Q: What chemical problem does this site pose for a binder?

A: The target is an antibiotic biosynthesis monooxygenase from an Oscillospiraceae bacterium, possibly just one domain of it. The site spans helices and strands, mixing greasy side chains with charged ones and exposed backbone. A binder has to cover the nonpolar parts while finding partners for the polar groups it takes away from water. All structures and binding outcomes here are computed, and none is measured.

Q: The binder is a nanobody, and numbering runs sequentially along each chain.

The target sequence is: MSEVKNIHKKGDNIMTPYTIYVIYSCIPGKREAFLQAMADAGIAEKVRAEDGCIFYDYYIPLDNDNDILLLEKWESKEHQQKHCEQPHMALLRSMKPEYVADGRMGEFKLL

The starting nanobody is: DVQLQASGGGSVQAGGSLRLSCVASQNLFPNYPLGWYRQVPGSQRERVALISDGGTKYAGSVEGRFTISRDNAKNSIYLQMNNLKPEDSAVYYCRADSYAVYWGQGTQVTVSS

Computed backbone of the complex, before any changes:
Amino acid sequence: MSEVKNIHKKGDNIMTPYTIYVIYSCIPGKREAFLQAMADAGIAEKVRAEDGCIFYDYYIPLDNDNDILLLEKWESKEHQQKHCEQPHMALLRSMKPEYVADGRMGEFKLL
Amino acid sequence: DVQLQASGGGSVQAGGSLRLSCVASQNLFPNYPLGWYRQVPGSQRERVALISDGGTKYAGSVEGRFTISRDNAKNSIYLQMNNLKPEDSAVYYCRADSYAVYWGQGTQVTVSS
Repeated sequence: MSEVKNIHKKGDNIMTPYTIYVIYSCIPGKREAFLQAMADAGIAEKVRAEDGCIFYDYYIPLDNDNDILLLEKWESKEHQQKHCEQPHMALLRSMKPEYVADGRMGEFKLL
Repeated sequence: DVQLQASGGGSVQAGGSLRLSCVASQNLFPNYPLGWYRQVPGSQRERVALISDGGTKYAGSVEGRFTISRDNAKNSIYLQMNNLKPEDSAVYYCRADSYAVYWGQGTQVTVSS
């Protein structure tokens, strides 16, 4: 089931899907404001329109008042690297000191 | 991953000066917001200074007394702290904002009256 789609071998090392998570731990009381600031700047809409973006979605943990989980998947790591260079990503980075107390990322393979 | 190492803390009498340094293990520059934060036991870390593409920002309690700067060739940021007050006593941390948030291990500043 998981290997139904064709993965192009040579170009596929460049085009191998790349999945990451990001956890923003917002400054207490600022989670909703951060979500609103990102929405007002159109961050998610602009990211989803980028070449190679498969998904870019936010989730709220049930038992934590400060955290946001972001899941993103790109057609390749190279697409995600180009994404990091976009003007809207520079804007997002400039917001983080005002809203985000801590943050981490990782990559994983979805089965 | 980025490792940050802060230094330059110590003890000083009120009115004195200290300069904090923070060295990164790899290039963070030029695109990443960089800052200095401080923490007293039992409280959250508070930002005292930020340097980014938009310039510098300071907490009101330190404005005019503290100056943040960076040296891209040395992968370093600095905090010049002048006219120190006892309420400036804290552990000071440097921070870098990239895809994740990276923190230095902290350096203690103690200001006696």

How do they meet?

A: In the binder's CDR3 loop, Y99 lies among target I20, V22, C84 and M89, among others, and hydrogen-bonds to target E72 and H83. Binder R95, S98 and V101 bond to the target's backbone. Binder P33, L50 and D97 surround target P97, while binder R47 and K57 form salt bridges with target E98. This design is the first baseline, meaning the best so far, and each mutant is made from the current baseline and compared with it.

Q: What happens with A to I at position 100, in the binder's CDR3?

A: Predicted binding is improved, and this mutant becomes the baseline. Alanine touches only target R104, whereas isoleucine also reaches G103 and M105, so the larger nonpolar side chain probably covers more of that strand. Nearby contacts rearrange. Binder R95 trades a backbone bond to target A101 for one to K96, and binder W103 bonds to the A101 backbone. Binder V101 gains contact with target V100 but loses its backbone bond to G103, and binder Y99 leaves target I20.

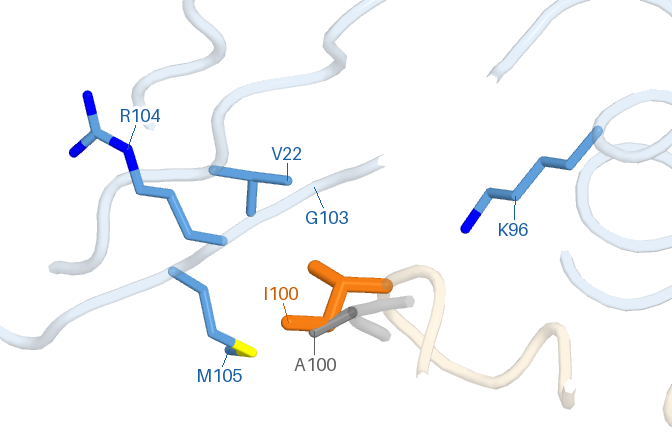
A to I at binder position 100, with the old side chain gray, the new one orange, and target residues including G103, R104 and M105 blue. In every panel, a dashed line is a polar contact in that particular model; the text counts only contacts that most of the models share.

Q: And I to R at position 100?

A: The mutant ranks far lower. Isoleucine rests against target G103, R104 and M105, but with arginine no reliable binding arrangement emerges. A positive charge beside target R104 is a plausible cause.

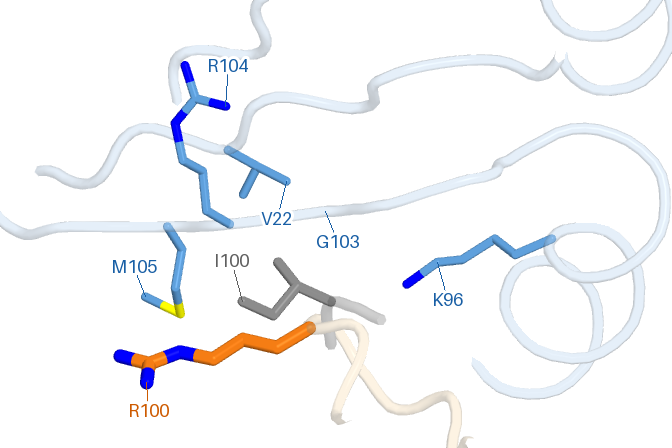
I to R at binder position 100, near target G103, R104 and M105.

Q: What about D to T at position 97, also in CDR3?

A: Computed binding goes down sharply. The aspartate lies against target P97, and the threonine mutant cannot be placed with confidence. That contact alone explains little, though aspartate may help shape the loop or complement nearby target R93 and K96.

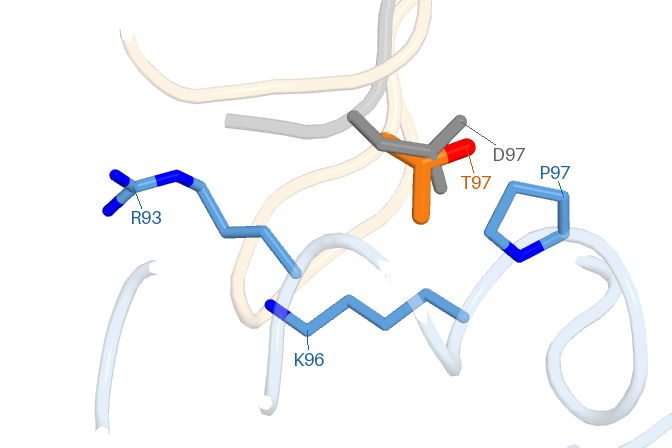
D to T at binder position 97, laid onto the baseline's pose beside target R93, K96 and P97.

Q: How does R to D at position 95 in the same loop fare?

A: It scores far below the baseline, with no dependable pose. Arginine donates hydrogen bonds to the backbone of target K96 and V100. Aspartate is much shorter and cannot donate to backbone carbonyls, so those links are presumably lost.

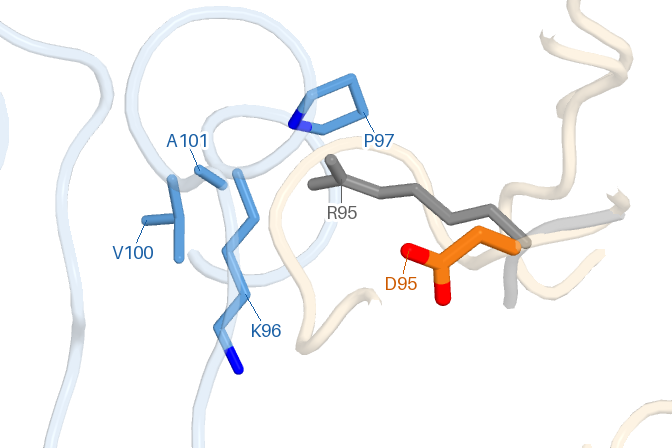
R to D at binder position 95, overlaid on the baseline's pose with target K96, P97, V100 and A101.

Q: What does V to W at position 101, further along CDR3, do?

A: Predicted binding is much weaker. The binder's valine sits against target V100 and D102, while the tryptophan mutant has no convincing placement. Its large ring system may be too bulky for that space.

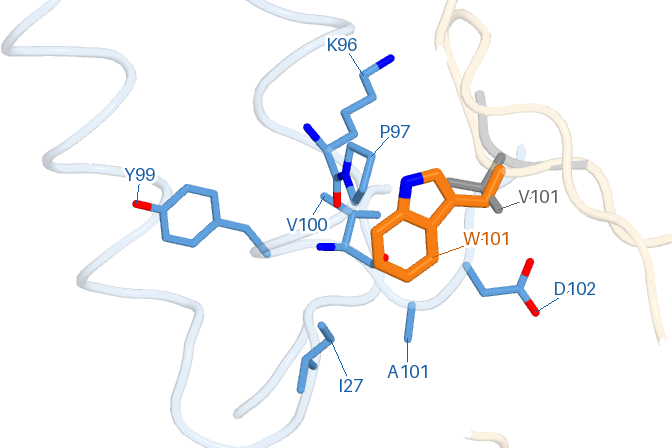
V to W at binder position 101, superimposed on the baseline's pose near target V100, A101 and D102.

Q: Over in CDR1, what about P to T at position 33?

A: This ranks much lower, and the complex becomes uncertain. The binder's proline contacts target R93 and P97. Threonine gives up both the nonpolar ring and its restraint on the backbone, and either could matter.

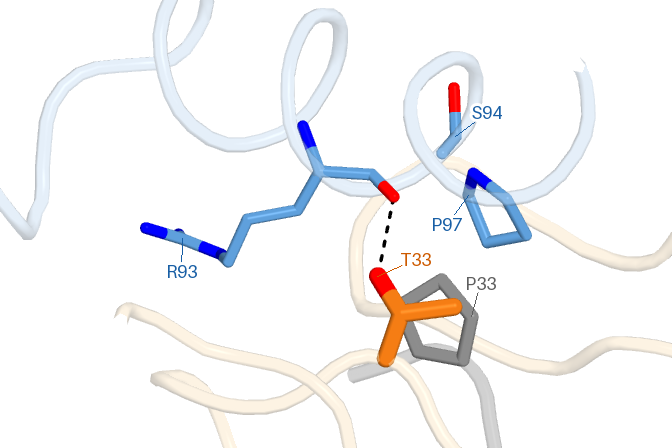
P to T at binder position 33, facing target R93, S94 and P97.

Q: And V to A at position 101?

A: Predicted binding is greatly reduced. Where valine fits against target V100 and D102, alanine only grazes target A101 and D102. Together with the tryptophan result, this suggests a space suited to a medium-sized side chain.

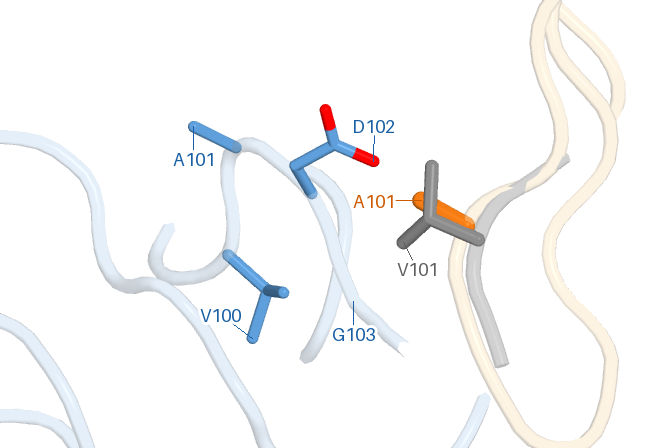
V to A at binder position 101, alongside target V100, A101, D102 and G103.

Q: What comes of R to Y at position 95?

A: Computed binding drops a long way, and no trustworthy pose is found. Tyrosine can donate a hydrogen bond, but its rigid, neutral ring probably cannot reproduce arginine's approach to the backbone of target K96 and V100.

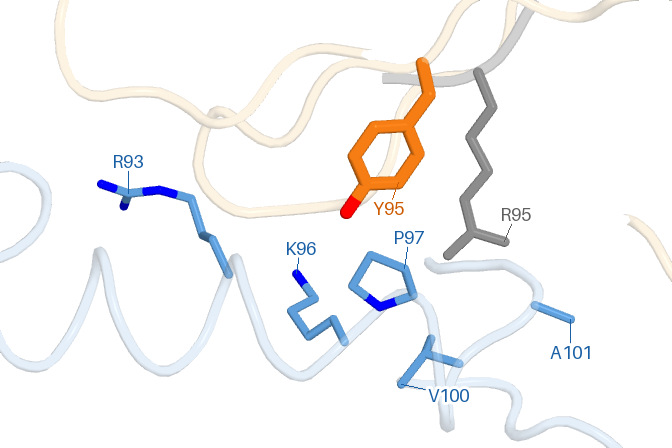
R to Y at binder position 95, with target K96, P97, V100 and A101 nearby.

Q: How about D to F at position 97?

A: The mutant scores well below the baseline. Aromatic rings often stack on proline, yet replacing the aspartate next to target P97 with phenylalanine leaves the binder without a credible placement. Extra bulk or the missing carboxylate could be responsible.

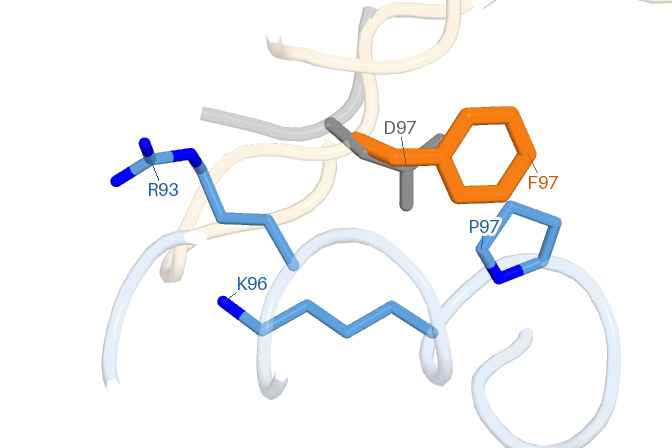
D to F at binder position 97, placed on the baseline's pose near target R93, K96 and P97.

Q: And D to E at position 97?

A: Predicted binding is far weaker. Glutamate keeps the charge and still touches target P97, and binder Y99 regains target I20. However, binder R95 loses its bond to the target K96 backbone, and binder V101 loses target V100. Since charge alone is not enough, the position appears to depend on aspartate's particular length and shape.

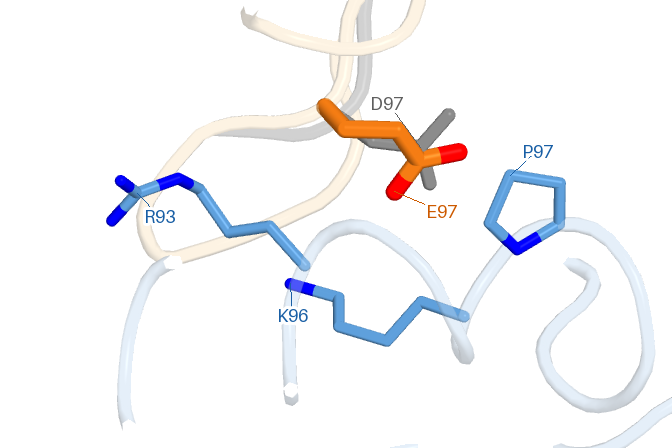
D to E at binder position 97, next to target R93, K96 and P97.

Q: What is the effect of I to Y at position 100?

A: It ranks far lower. Tyrosine keeps isoleucine's contact with target M105 but not those with G103 and R104. Binder Y99 loses target M105, binder R95 switches from the target K96 backbone to A101, and binder V101 shifts from target V100 to G103. Binder W103 gains a bond to target D102. The ring seems to fit the strand poorly and displace its neighbours.

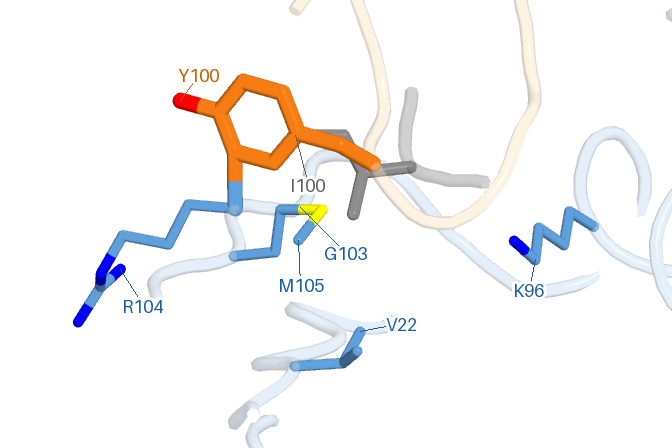
I to Y at binder position 100, by target G103, R104 and M105.

Q: In CDR2, what about L to K at position 50?

A: Computed binding goes down steeply. Lysine touches target P97 as leucine does, but gains no salt bridge with nearby target E98, and binder R95 loses its bond to the target K96 backbone. A charged group may be a costly replacement for nonpolar cover over the proline.

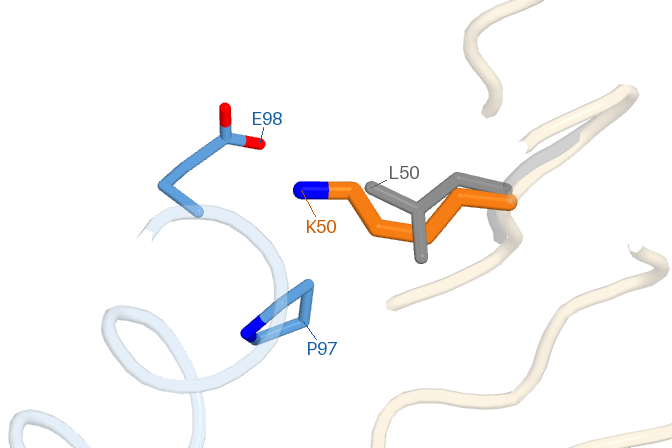
L to K at binder position 50, close to target P97 and E98.

Q: What happens with V to S at position 101?

A: Predicted binding is heavily reduced, with no reliable model of the complex. Serine is small and polar, so it probably cannot replace valine's packing against target V100 and D102, in keeping with the alanine result.

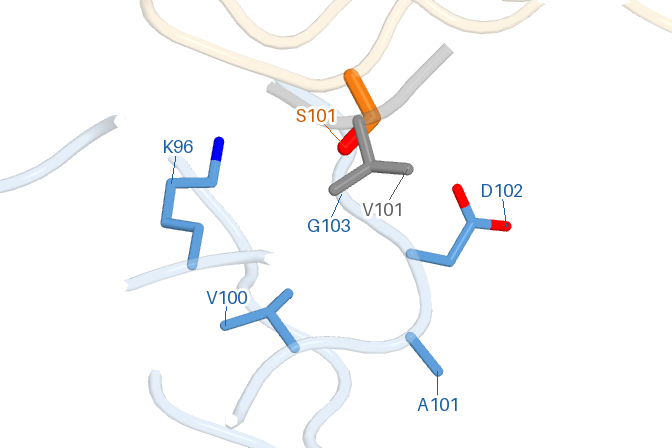
V to S at binder position 101, near target V100, A101 and D102.

Q: And I to T at position 100?

A: This scores below the baseline, though by less than arginine or tyrosine here. Threonine touches target G103 and adds a hydrogen bond to the R104 backbone, but gives up packing on R104 and M105. Binder R95 moves from the target K96 backbone to A101, binder V101 loses target V100, and binder W103 loses its bond to target A101. The new hydrogen bond apparently does not repay those losses.

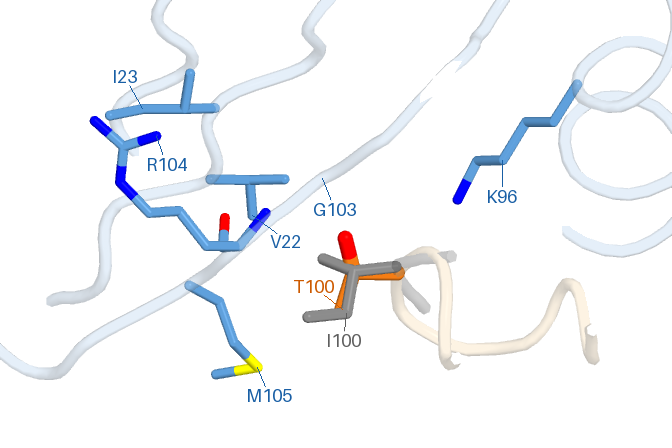
I to T at binder position 100, against target G103, R104 and M105.

Q: How does R to K at position 95 do?

A: It ranks much lower and yields no dependable pose. Lysine keeps the positive charge but lacks the broad guanidinium group that bonds to the backbone of target K96 and V100. With the aspartate and tyrosine results, this points to a need for arginine's reach and hydrogen-bonding geometry.

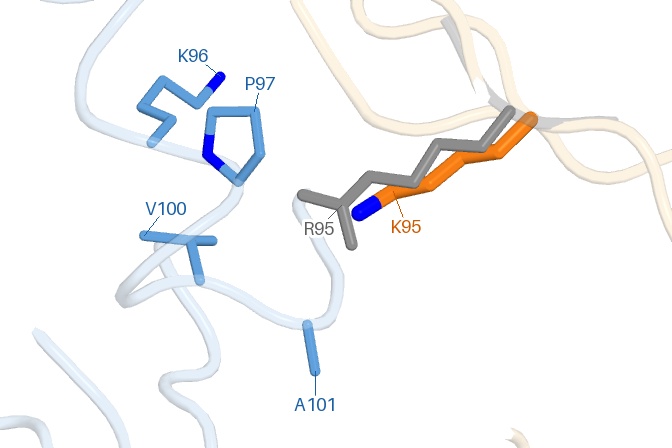
R to K at binder position 95, beside target K96, P97, V100 and A101.

Q: What about S to A at position 98, in CDR3?

A: Computed binding goes up, and the substitution joins I100 in the new baseline. Serine and alanine both bond to target K96 through their own backbone, so the contacts do not explain the gain. The hydroxyl may simply have no useful partner there.

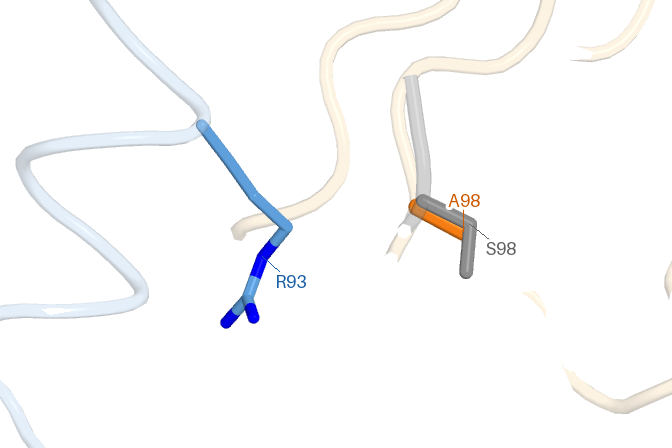
S to A at binder position 98, shown with target R93.

Q: And Y to T at position 32, in CDR1?

A: Predicted binding is stronger, so this substitution is kept as well. Tyrosine lies against target R93, which threonine hardly reaches. Meanwhile, binder F29 gains contacts with target C84, E85 and R93. The smaller residue may let the loop settle with that phenylalanine against the helical surface, making the benefit indirect.

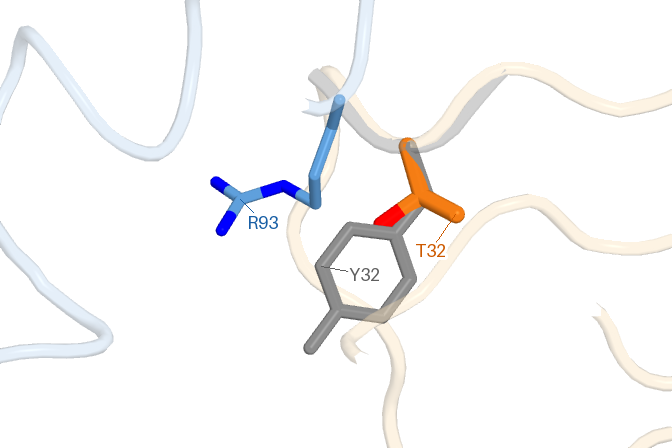
Y to T at binder position 32, near target R93.

Q: Which design is best overall?

A: The one combining A to I at position 100, S to A at position 98 and Y to T at position 32. It ranks far higher than the start, and its interface is predicted with confidence, including a hydrogen bond from binder N31 to target R93.

Its sequence is: DVQLQASGGGSVQAGGSLRLSCVASQNLFPNTPLGWYRQVPGSQRERVALISDGGTKYAGSVEGRFTISRDNAKNSIYLQMNNLKPEDSAVYYCRADAYIVYWGQGTQVTVSS

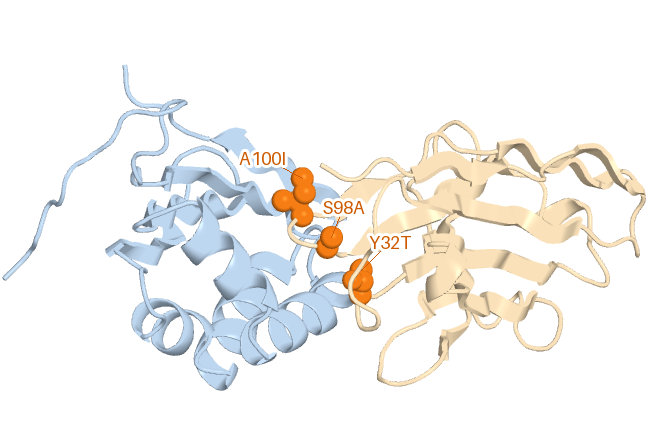
The whole final complex, with the target pale blue, the binder pale orange and the side chains that differ from the start as orange spheres.

Q: What does this target want from a binder?

A: The predictions favor a closely fitted CDR3: arginine at binder position 95 to bond with the target's backbone, aspartate at 97 beside target P97, and alanine over serine at 98. They favor medium, branched, nonpolar side chains along the target's strand, with isoleucine at binder position 100 and valine at 101. Binder P33 and L50 supply nonpolar cover for target P97, and threonine is preferred to tyrosine at 32, apparently making way for binder F29.

Binder Y99 makes extensive contacts, and binder R47 and K57 pair with target E98, but no mutant tests them, so their importance is inferred from the structure alone.

The predictions argue against large rings at binder positions 97, 100 and 101, positive charge at 50 or 100, and small or polar residues at 100 and 101. Even charge-preserving substitutions at 95 and 97 are disfavored, which suggests that shape matters there along with charge.